# Substitutions in a minibinder directed at a hemerythrin domain protein

The target is the hemerythrin HHE cation binding domain-containing protein of *Sphingomonas palmae*.

Target sequence: MHDDHDRVHSLVAALRDQLGSDGPACAVTFARLRWSLTSDLLRHMALERLLLSRLQNTRDLRERCDQDERTFREHVARWPACAMQTRWHEYRSEFTAVLRLIEARLQFEQARRLTAAAPVGEVQRRSA

Starting binder sequence: MSEEEEVLEISIGSLFSFLEKARSLLFYVLRSEGFSDDQLDKVRKYVETEDSDELFVDAFLEAVESGRDMDEVIRDLVKEVIRRASQ

Co-folded model of the target and the binder:
């Protein structure tokens, strides 16, 4: 079973493959993949936000998470099915940029190390 | 205190690896131990709640901070998820 990063990466790749010059390769498949990405990404970001809220000195990271979520939600709201059908080239260009944002976010999450403070009693026992 | 404090490094990605292992074990237990379709539905609904999100994140951080065996923490977490979903 793939982890959450592999799942989102796979969704992004599948969605890129659906972005034809004049429409999605398969409209039903594209709609299903978009829904899956929306659900999985929003849950992913909510969990990340919770983790960051439990740690010190993460305000900048939480603000970045909020900004990325806002960008994604605004994209989804801007592009109901009728708009994307009538303005496909504009939609495809914007969605491609959103997919790049998601990929960059996943790379950042893999590389970024965060600091958690251990409870004093347990740290002293293990360190001494 | 700062001189004696041990700093534990975690990655955001390790949270998601932990969640995937916990989710996999949860649904393996549900399938292999004969839980009813009603119980499976309750668990599926519960794991989409904010309460479950907090439970998973807090369990992950406790495992990291305590140094407990991750597999033991995951087994305890699976039991707690099933218990809460059944309420």
């Amino acid at each position: 079973m793939h982890d959450d990063h592999d799942r989102v990466h796979s969704l992004v790749a599948a969605l890129r493959d659906q972005l034809g010059s004049d429409g999605p390769a398969c409209a039903v498949t594209f709609a299903r993949l978009r829904w899956s990405l929306t659900s999985d990404l929003l849950r992913h970001m909510a969990l990340e936000r919770l983790l960051l809220s439990r740690l010190q000195n993460t305000r900048d990271l939480r603000e970045r998470c909020d900004q990325d979520e806002r960008t994604f939600r605004e994209h989804v709201a801007r592009w109901p099915a009728c708009a994307m059908q009538t303005r496909w080239h504009e939609y495809r260009s914007e969605f491609t940029a959103v997919l790049r944002l998601i990929e960059a976010r996943l790379q950042f999450e893999q590389a970024r190390r965060l600091t958690a403070a251990a409870p004093v009693g347990e740290v002293q026992r293990r360190s001494a | 205190m700062s001189e004696e404090e041990e700093v534990l490094e975690i990655s955001i990605g390790s949270l998601f690896s932990f969640l995937e292992k916990a989710r996999s074990l949860l649904f393996y237990v549900l399938r292999s131990e004969g839980f009813s379709d009603d119980q499976l539905d309750k668990v599926r609904k519960y794991v989409e709640t904010e309460d479950s999100d907090e439970l998973f994140v807090d369990a992950f951080l406790e495992a990291v901070e305590s140094g407990r065996d991750m597999d033991e923490v995951i087994r305890d977490l699976v039991k707690e998820v099933i218990r809460r979903a059944s309420q």

All structures and effects on binding described here are computed predictions rather than measurements.

## The binder helices facing target Leu47, Leu51 and Arg54

If p.Leu15Arg/p.Glu65Gln is made in the binder, binding is predicted to be far poorer. Binder Leu15, in helix 1, originally rests against target Leu47 and Leu51, while binder Glu65, in helix 3, has no stable partner. The variant cannot be placed reliably, plausibly because arginine brings a charge onto a hydrophobic surface. The starting sequence remains the working design.

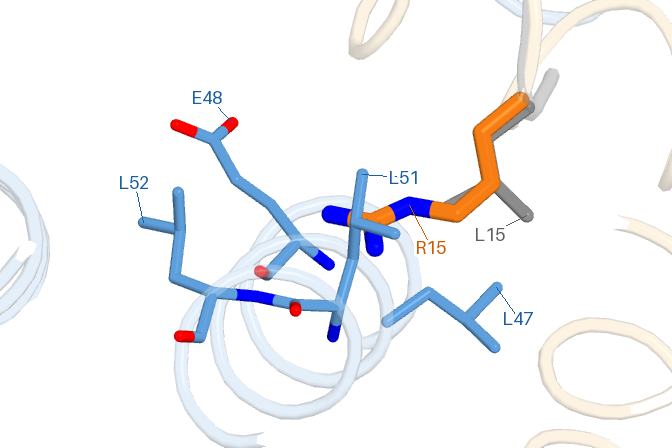
The p.Leu15Arg site, overlaid on the earlier pose, with the old side chain in gray, the new in orange and target Leu47, Glu48, Leu51 and Leu52 in blue. The close-ups each come from a single predicted structure, whose polar contacts are dashed; the text follows the consensus of the predictions, so the two can differ.

Applied to this binder, p.Ser11Glu/p.Leu19Phe yields predicted binding about equal to that of the working design, and is not kept. At binder loop position 11, a salt bridge replaces the hydrogen bond to target Arg113, and binder Phe19 reaches target Arg43 as well as Leu47. Binder Ile12 gains target Arg112, but binder Ile10 loses its packing against target Leu114, so gains and losses may cancel.

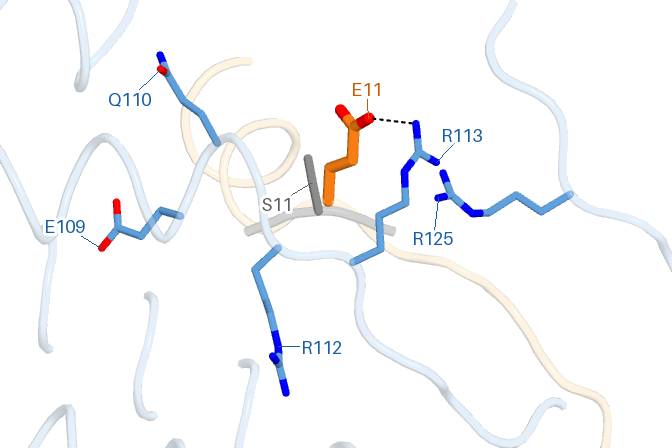
The p.Ser11Glu site with target Glu109, Arg112 and Arg113.

The combination p.Glu6Asp/p.Asp58Tyr/p.Gly67Trp is computed to be unfavorable for binding. In helix 3, binder Asp58 forms a salt bridge with target Arg54, whereas tyrosine merely lies against it. This is the clearest change, though not an isolated cause: binder position 6 only grazes the target before and after, and position 67 has no lasting contact.

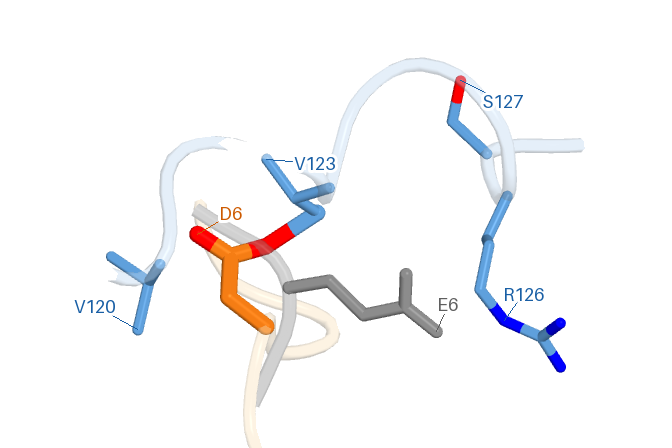
The p.Glu6Asp site with target Val120, Val123 and Arg126.

Under p.Ile10Val/p.Phe16Leu/p.Glu48Asp, predicted affinity moves downward. Binder Phe16, in helix 1, sits among target Asp4, His5, His44, Leu47 and Glu48; leucine retains only Asp4 and His44, suggesting an underfilled site. Binder Asp48 also loses the hydrogen bond that its position made with target Arg43, while binder Val10 keeps the backbone bond to target Leu114 and adds contact with Leu55.

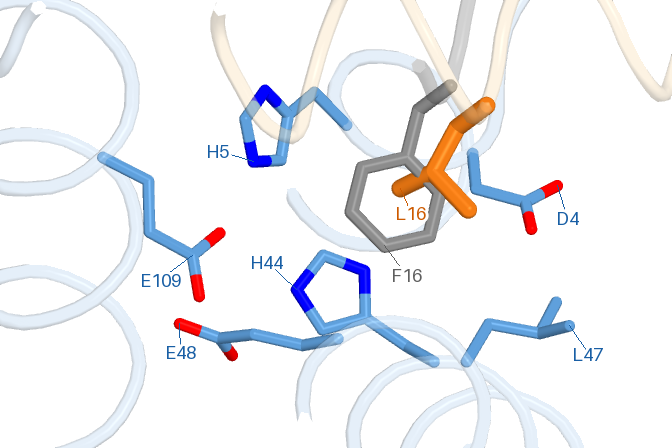
The p.Phe16Leu site with target Asp4, His5, His44, Leu47 and Glu48.

In the modelling, p.Glu5Tyr/p.Asp53Pro/p.Leu61Tyr seems to hurt binding severely, and no dependable complex emerges. In the working design, binder Asp53 pairs with target Arg43, binder Leu61 lies against target Leu51 and Arg54, and binder Glu5 is peripheral. Proline may disturb helix 3, or Tyr61 may fit poorly, but the effects cannot be separated.

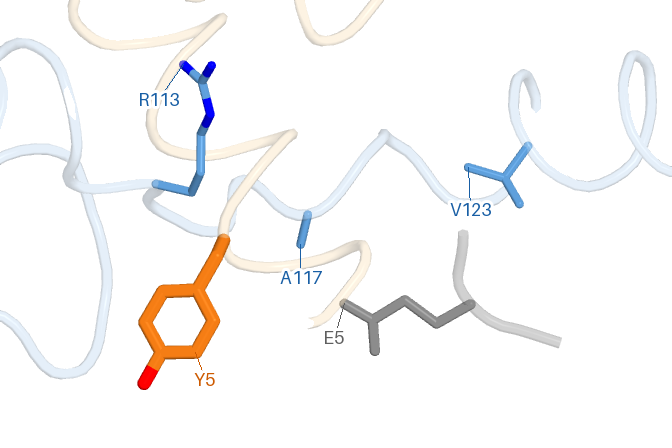
The p.Glu5Tyr site, overlaid on the earlier pose, with target Arg113, Ala117 and Val123.

The p.Ser11Glu/p.Phe16Leu/p.Val47Trp variant is predicted to bind far less strongly than the working design, and its placement is uncertain. Since binder Glu11 was tolerated earlier, suspicion falls on the loss of the Phe16 ring and on the bulky tryptophan in helix 2, where the backbone of binder Val47 originally bonds to target Arg43.

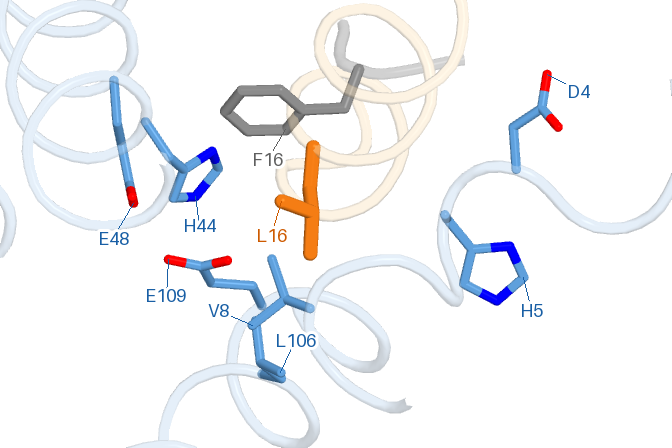
The p.Phe16Leu site with target Asp4, His5, Val8 and His44.

## The amino-terminal loop and helix 1

If p.Leu8Met/p.Phe16Tyr/p.Ser24Phe is made, binding is expected to be poorer. Binder Tyr16 gains hydrogen bonds to target His44 but loses target Leu47 and Glu48, and binder Leu19 also leaves Leu47. The hydroxyl may thus gain polar contact at the expense of packing. Binder Met8 keeps only the backbone bond to target Ala116, and binder Phe24 newly meets target His2.

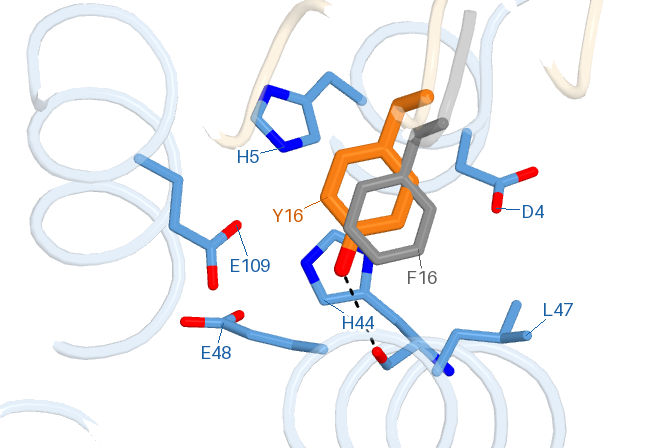
The p.Phe16Tyr site with target Asp4, His5, His44 and Leu47.

Introducing p.Gly13Tyr/p.Ser66His yields a binder modelled as roughly equivalent to the working design. Binder Gly13, early in helix 1, makes a backbone hydrogen bond with target Glu109. Tyrosine gives this up for a hydrogen bond to target Asp3 and packing against Asp3, His5 and Gln110, apparently an even trade. Binder Glu6 gains a backbone bond to target Ala118, while binder position 66 stays unengaged.

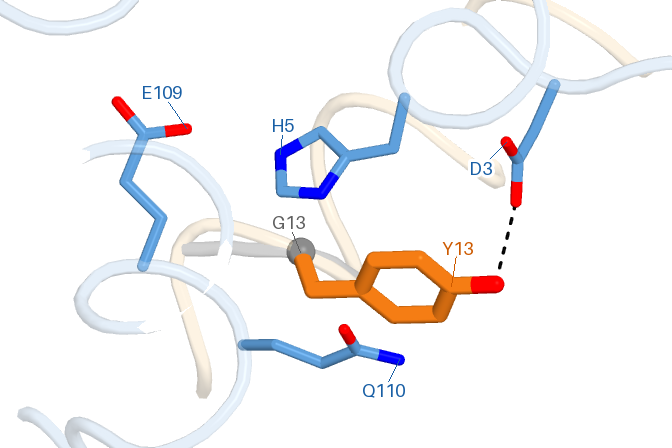
The p.Gly13Tyr site with target Asp3, His5, Glu109 and Gln110.

The pair p.Glu9Gln/p.Ser24Leu is predicted to be neutral for binding. Binder position 9 skims target Arg113 and Leu114 whether charged or not, and the new contact of binder Leu24 with target Met1 appears to add little. Neither this pair nor the preceding one is retained.

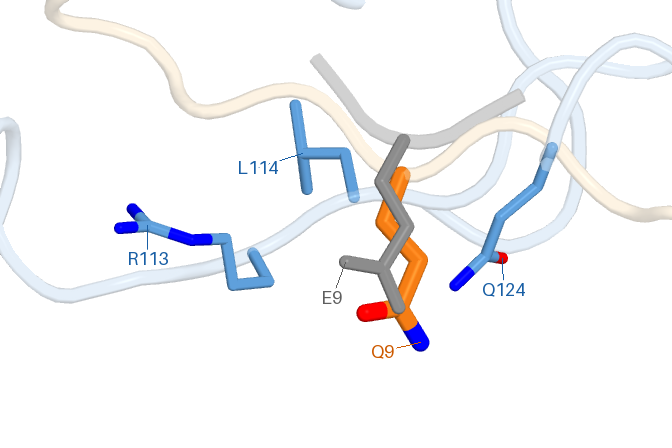
The p.Glu9Gln site with target Arg113, Leu114 and Gln124.

Under p.Leu8Ile/p.Ile10Lys, computed affinity falls. Binder Leu8 and Ile10 originally pair backbone to backbone with target Ala116 and Leu114, respectively. These bonds vanish as the binder shifts, carrying Ile8 to target Thr58 and Leu61. New contacts, including a salt bridge from binder Glu9 to target Arg64, apparently do not compensate, suggesting that the original alignment of the loop matters.

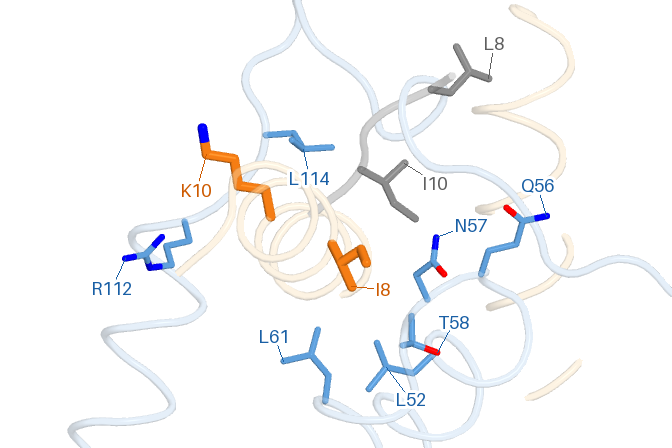
The p.Leu8Ile/p.Ile10Lys sites, with the old binder overlaid on the new pose, beside target Thr58, Leu61, Arg112 and Leu114.

By prediction, p.Ile12Leu/p.Phe16Leu/p.Glu65Ala seems to hurt binding greatly. Binder Leu12 preserves the contacts of isoleucine with target Glu48, Glu109 and Leu114, and binder Ala65 picks up target Val123. Binder Leu16, however, reaches only target Asp4, and binder Ile10 stops packing against target Leu114. The missing ring is again a likely contributor, although it is not tested alone.

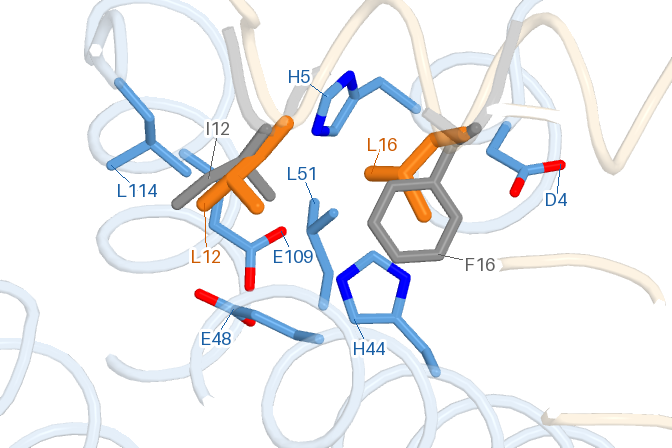
The p.Ile12Leu/p.Phe16Leu sites with target Asp4, His44, Glu48, Glu109 and Leu114.

## Helix 3 and the neighboring hydrophobic surface

The p.Asp53Glu/p.Val57Ala/p.Gly67Lys variant is expected to bind far less strongly than the working design, and no trustworthy arrangement is found. Binder Val57 normally covers target Leu50 and Leu51, where alanine may leave a gap. Lengthening binder Asp53 could also upset its salt bridge to target Arg43. Binder Gly67 has no stable contact to lose.

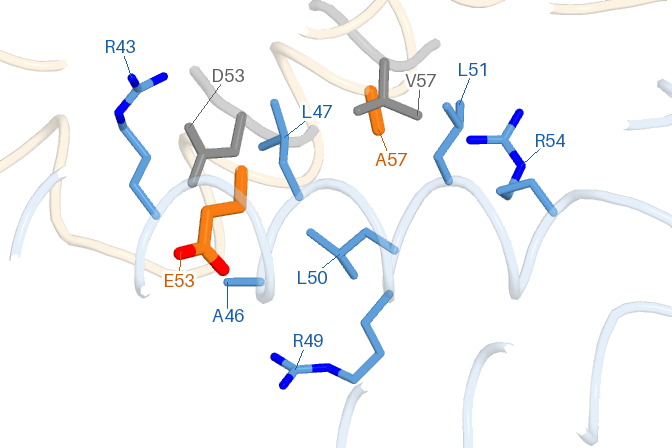
The p.Asp53Glu/p.Val57Ala sites with target Arg43, Leu47, Leu50 and Leu51.

If p.Glu6Phe/p.Asp58His/p.Leu61His is made, predicted binding is far poorer, with no reliable bound geometry. Binder Glu6 is marginal to the interface, but the histidines replace both the salt-bridge partner of target Arg54 and a leucine lying against target Leu51 and Arg54. As with tyrosine earlier, a polar ring may be ill suited to binder position 61.

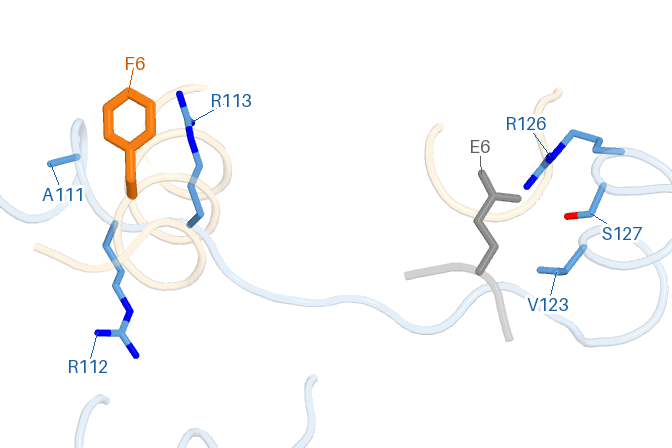
The p.Glu6Phe site, overlaid on the earlier pose, with target Arg112, Arg113 and Val123.

Applied to the working design, p.Leu15Val/p.Asp58Asn yields a looser predicted binder. The shorter binder Val15 still reaches target Leu51 but no longer Leu47, and binder Asn58 offers target Arg54 a hydrogen bond in place of the salt bridge. Either change could contribute.

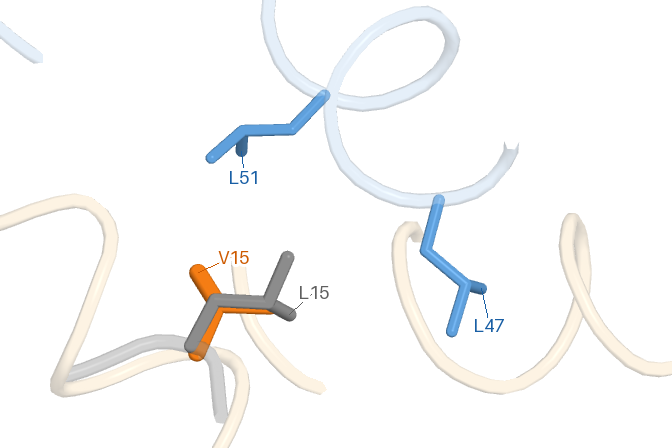
The p.Leu15Val site with target Leu47 and Leu51.

The pair p.Glu6Ala/p.Asp58Thr is computed to be neutral for binding, so the working design is still the starting sequence. Binder Ala6 gives up only faint contacts, and binder Thr58 hydrogen-bonds to target Arg54. The salt bridge therefore looks dispensable, which points to Val15 as the likelier liability in the preceding variant.

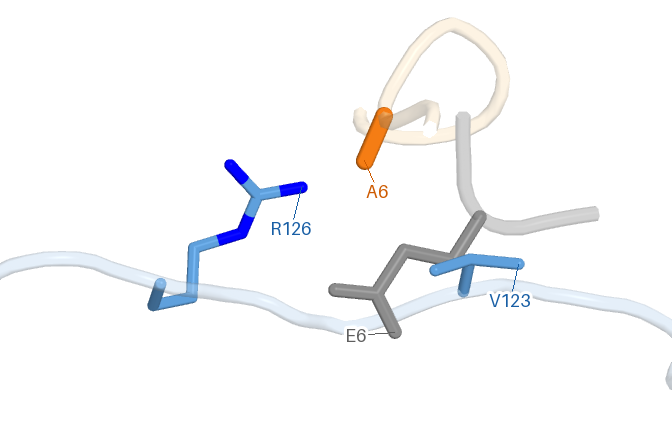
The p.Glu6Ala site, with the old binder overlaid on the new pose, beside target Val123 and Arg126.

## Around target Arg43, Leu47 and the carboxy-terminal loop

In the modelling, p.Gly13Ala/p.Asp53Met seems to help binding. Binder Ala13 keeps the backbone bond to target Glu109 and adds contact with Gln110; alanine also favors a helix more than glycine does. Binder Met53 lies against target Arg43 and Leu47, while binder Glu48 takes over the salt bridge to Arg43. Added nonpolar contact at either site could explain the gain, and both substitutions enter the working design.

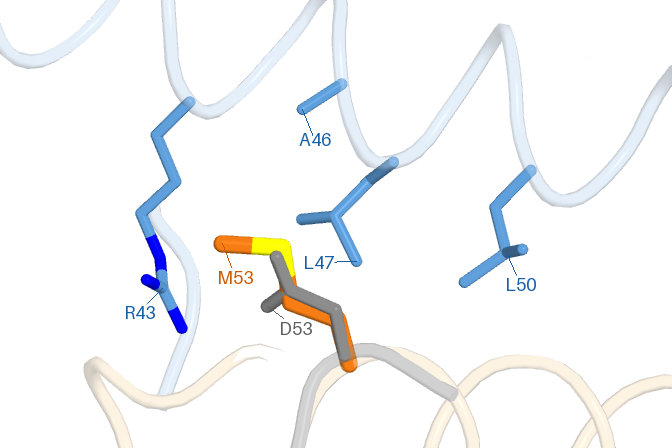
The p.Asp53Met site with target Arg43, Ala46, Leu47 and Leu50.

Under p.Glu6Tyr/p.Glu9Ala, the predicted affinity of this updated design drops sharply, and the pair is discarded. Both loop positions lose their glancing contacts and the binder shifts, separating its Ile12 from target Leu114 and its Ala13 from target Glu109 and Gln110. The slight original contacts do not explain so large a disturbance.

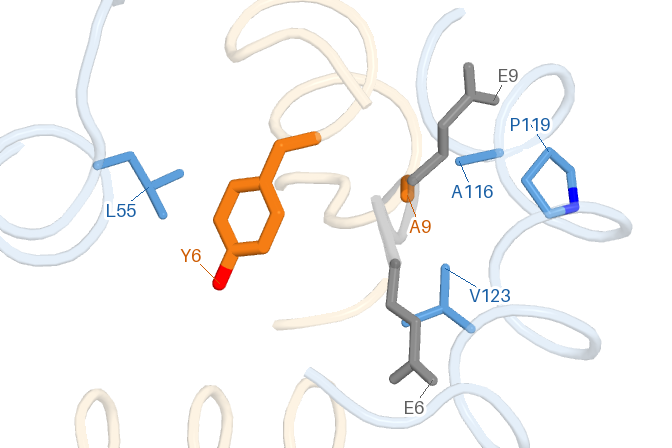
The p.Glu6Tyr/p.Glu9Ala sites, with the old binder overlaid on the new pose, beside target Leu55, Ala116, Pro119 and Val123.

The p.Leu8Pro/p.Leu15Phe/p.Glu48Arg variant is predicted to bind more strongly than the working design. Binder Pro8 preserves the backbone bond to target Ala116 and may stiffen the loop, while binder Phe15 presents a larger hydrophobic face to target Leu47 and Leu51. Binder Arg48 loses the salt bridge to target Arg43, and binder Met53 exchanges target Arg43 for Ala46. No single substitution can be credited, and all three are carried forward.

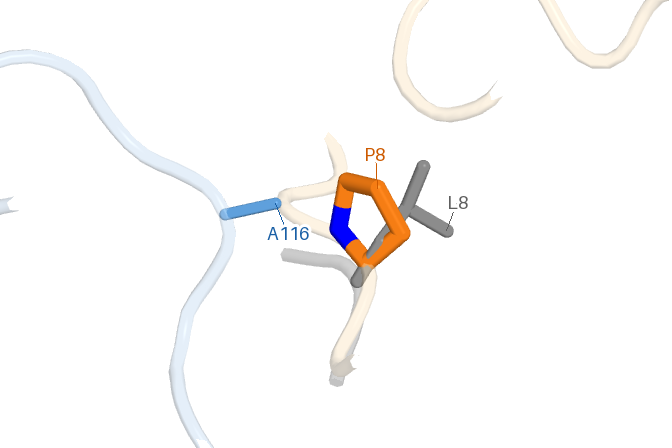
The p.Leu8Pro site, with the old binder overlaid on the new pose, beside target Ala116.

## The interface as a whole

The best design overall carries p.Leu8Pro/p.Gly13Ala/p.Leu15Phe/p.Glu48Arg/p.Asp53Met. It is predicted to bind far better than the starting design, through a confidently modelled interface.

Final binder sequence: MSEEEEVPEISIASFFSFLEKARSLLFYVLRSEGFSDDQLDKVRKYVRTEDSMELFVDAFLEAVESGRDMDEVIRDLVKEVIRRASQ

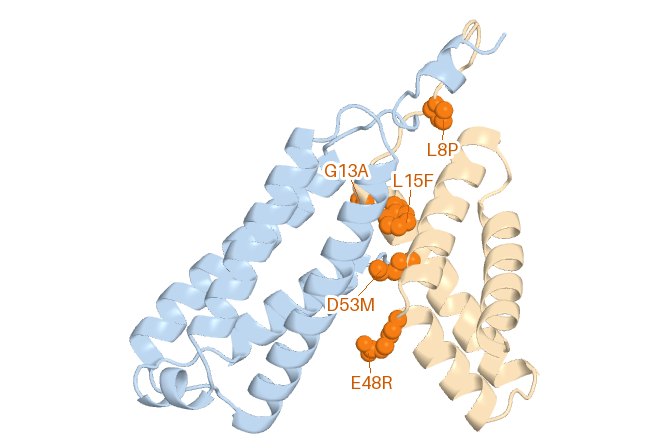
The final complex, with the target in pale blue, the binder in pale orange and side chains that differ from the start as orange spheres.

The predictions favor hydrophobic coverage of target Leu47, Leu50 and Leu51, supplied by binder Phe15 and Leu19 in helix 1 and Met53, Val57, Phe60 and Leu61 in helix 3. They also favor phenylalanine at binder position 16, beside target His5 and His44. Backbone hydrogen bonds from binder positions 8, 10 and 13 to target Ala116, Leu114 and Glu109 appear to align the loop and helix 1, and are compatible with proline, isoleucine and alanine, respectively. Salt bridges seem less important: the final design has none to target Arg43, and threonine can stand in for binder Asp58.

Because every variant combines substitutions, the cautions are inferences. The predictions disfavor a charged or smaller residue at binder position 15, leucine or tyrosine at 16, alanine at 57, polar rings at 61, and loop changes that pull the binder backbone away from its partners on the target.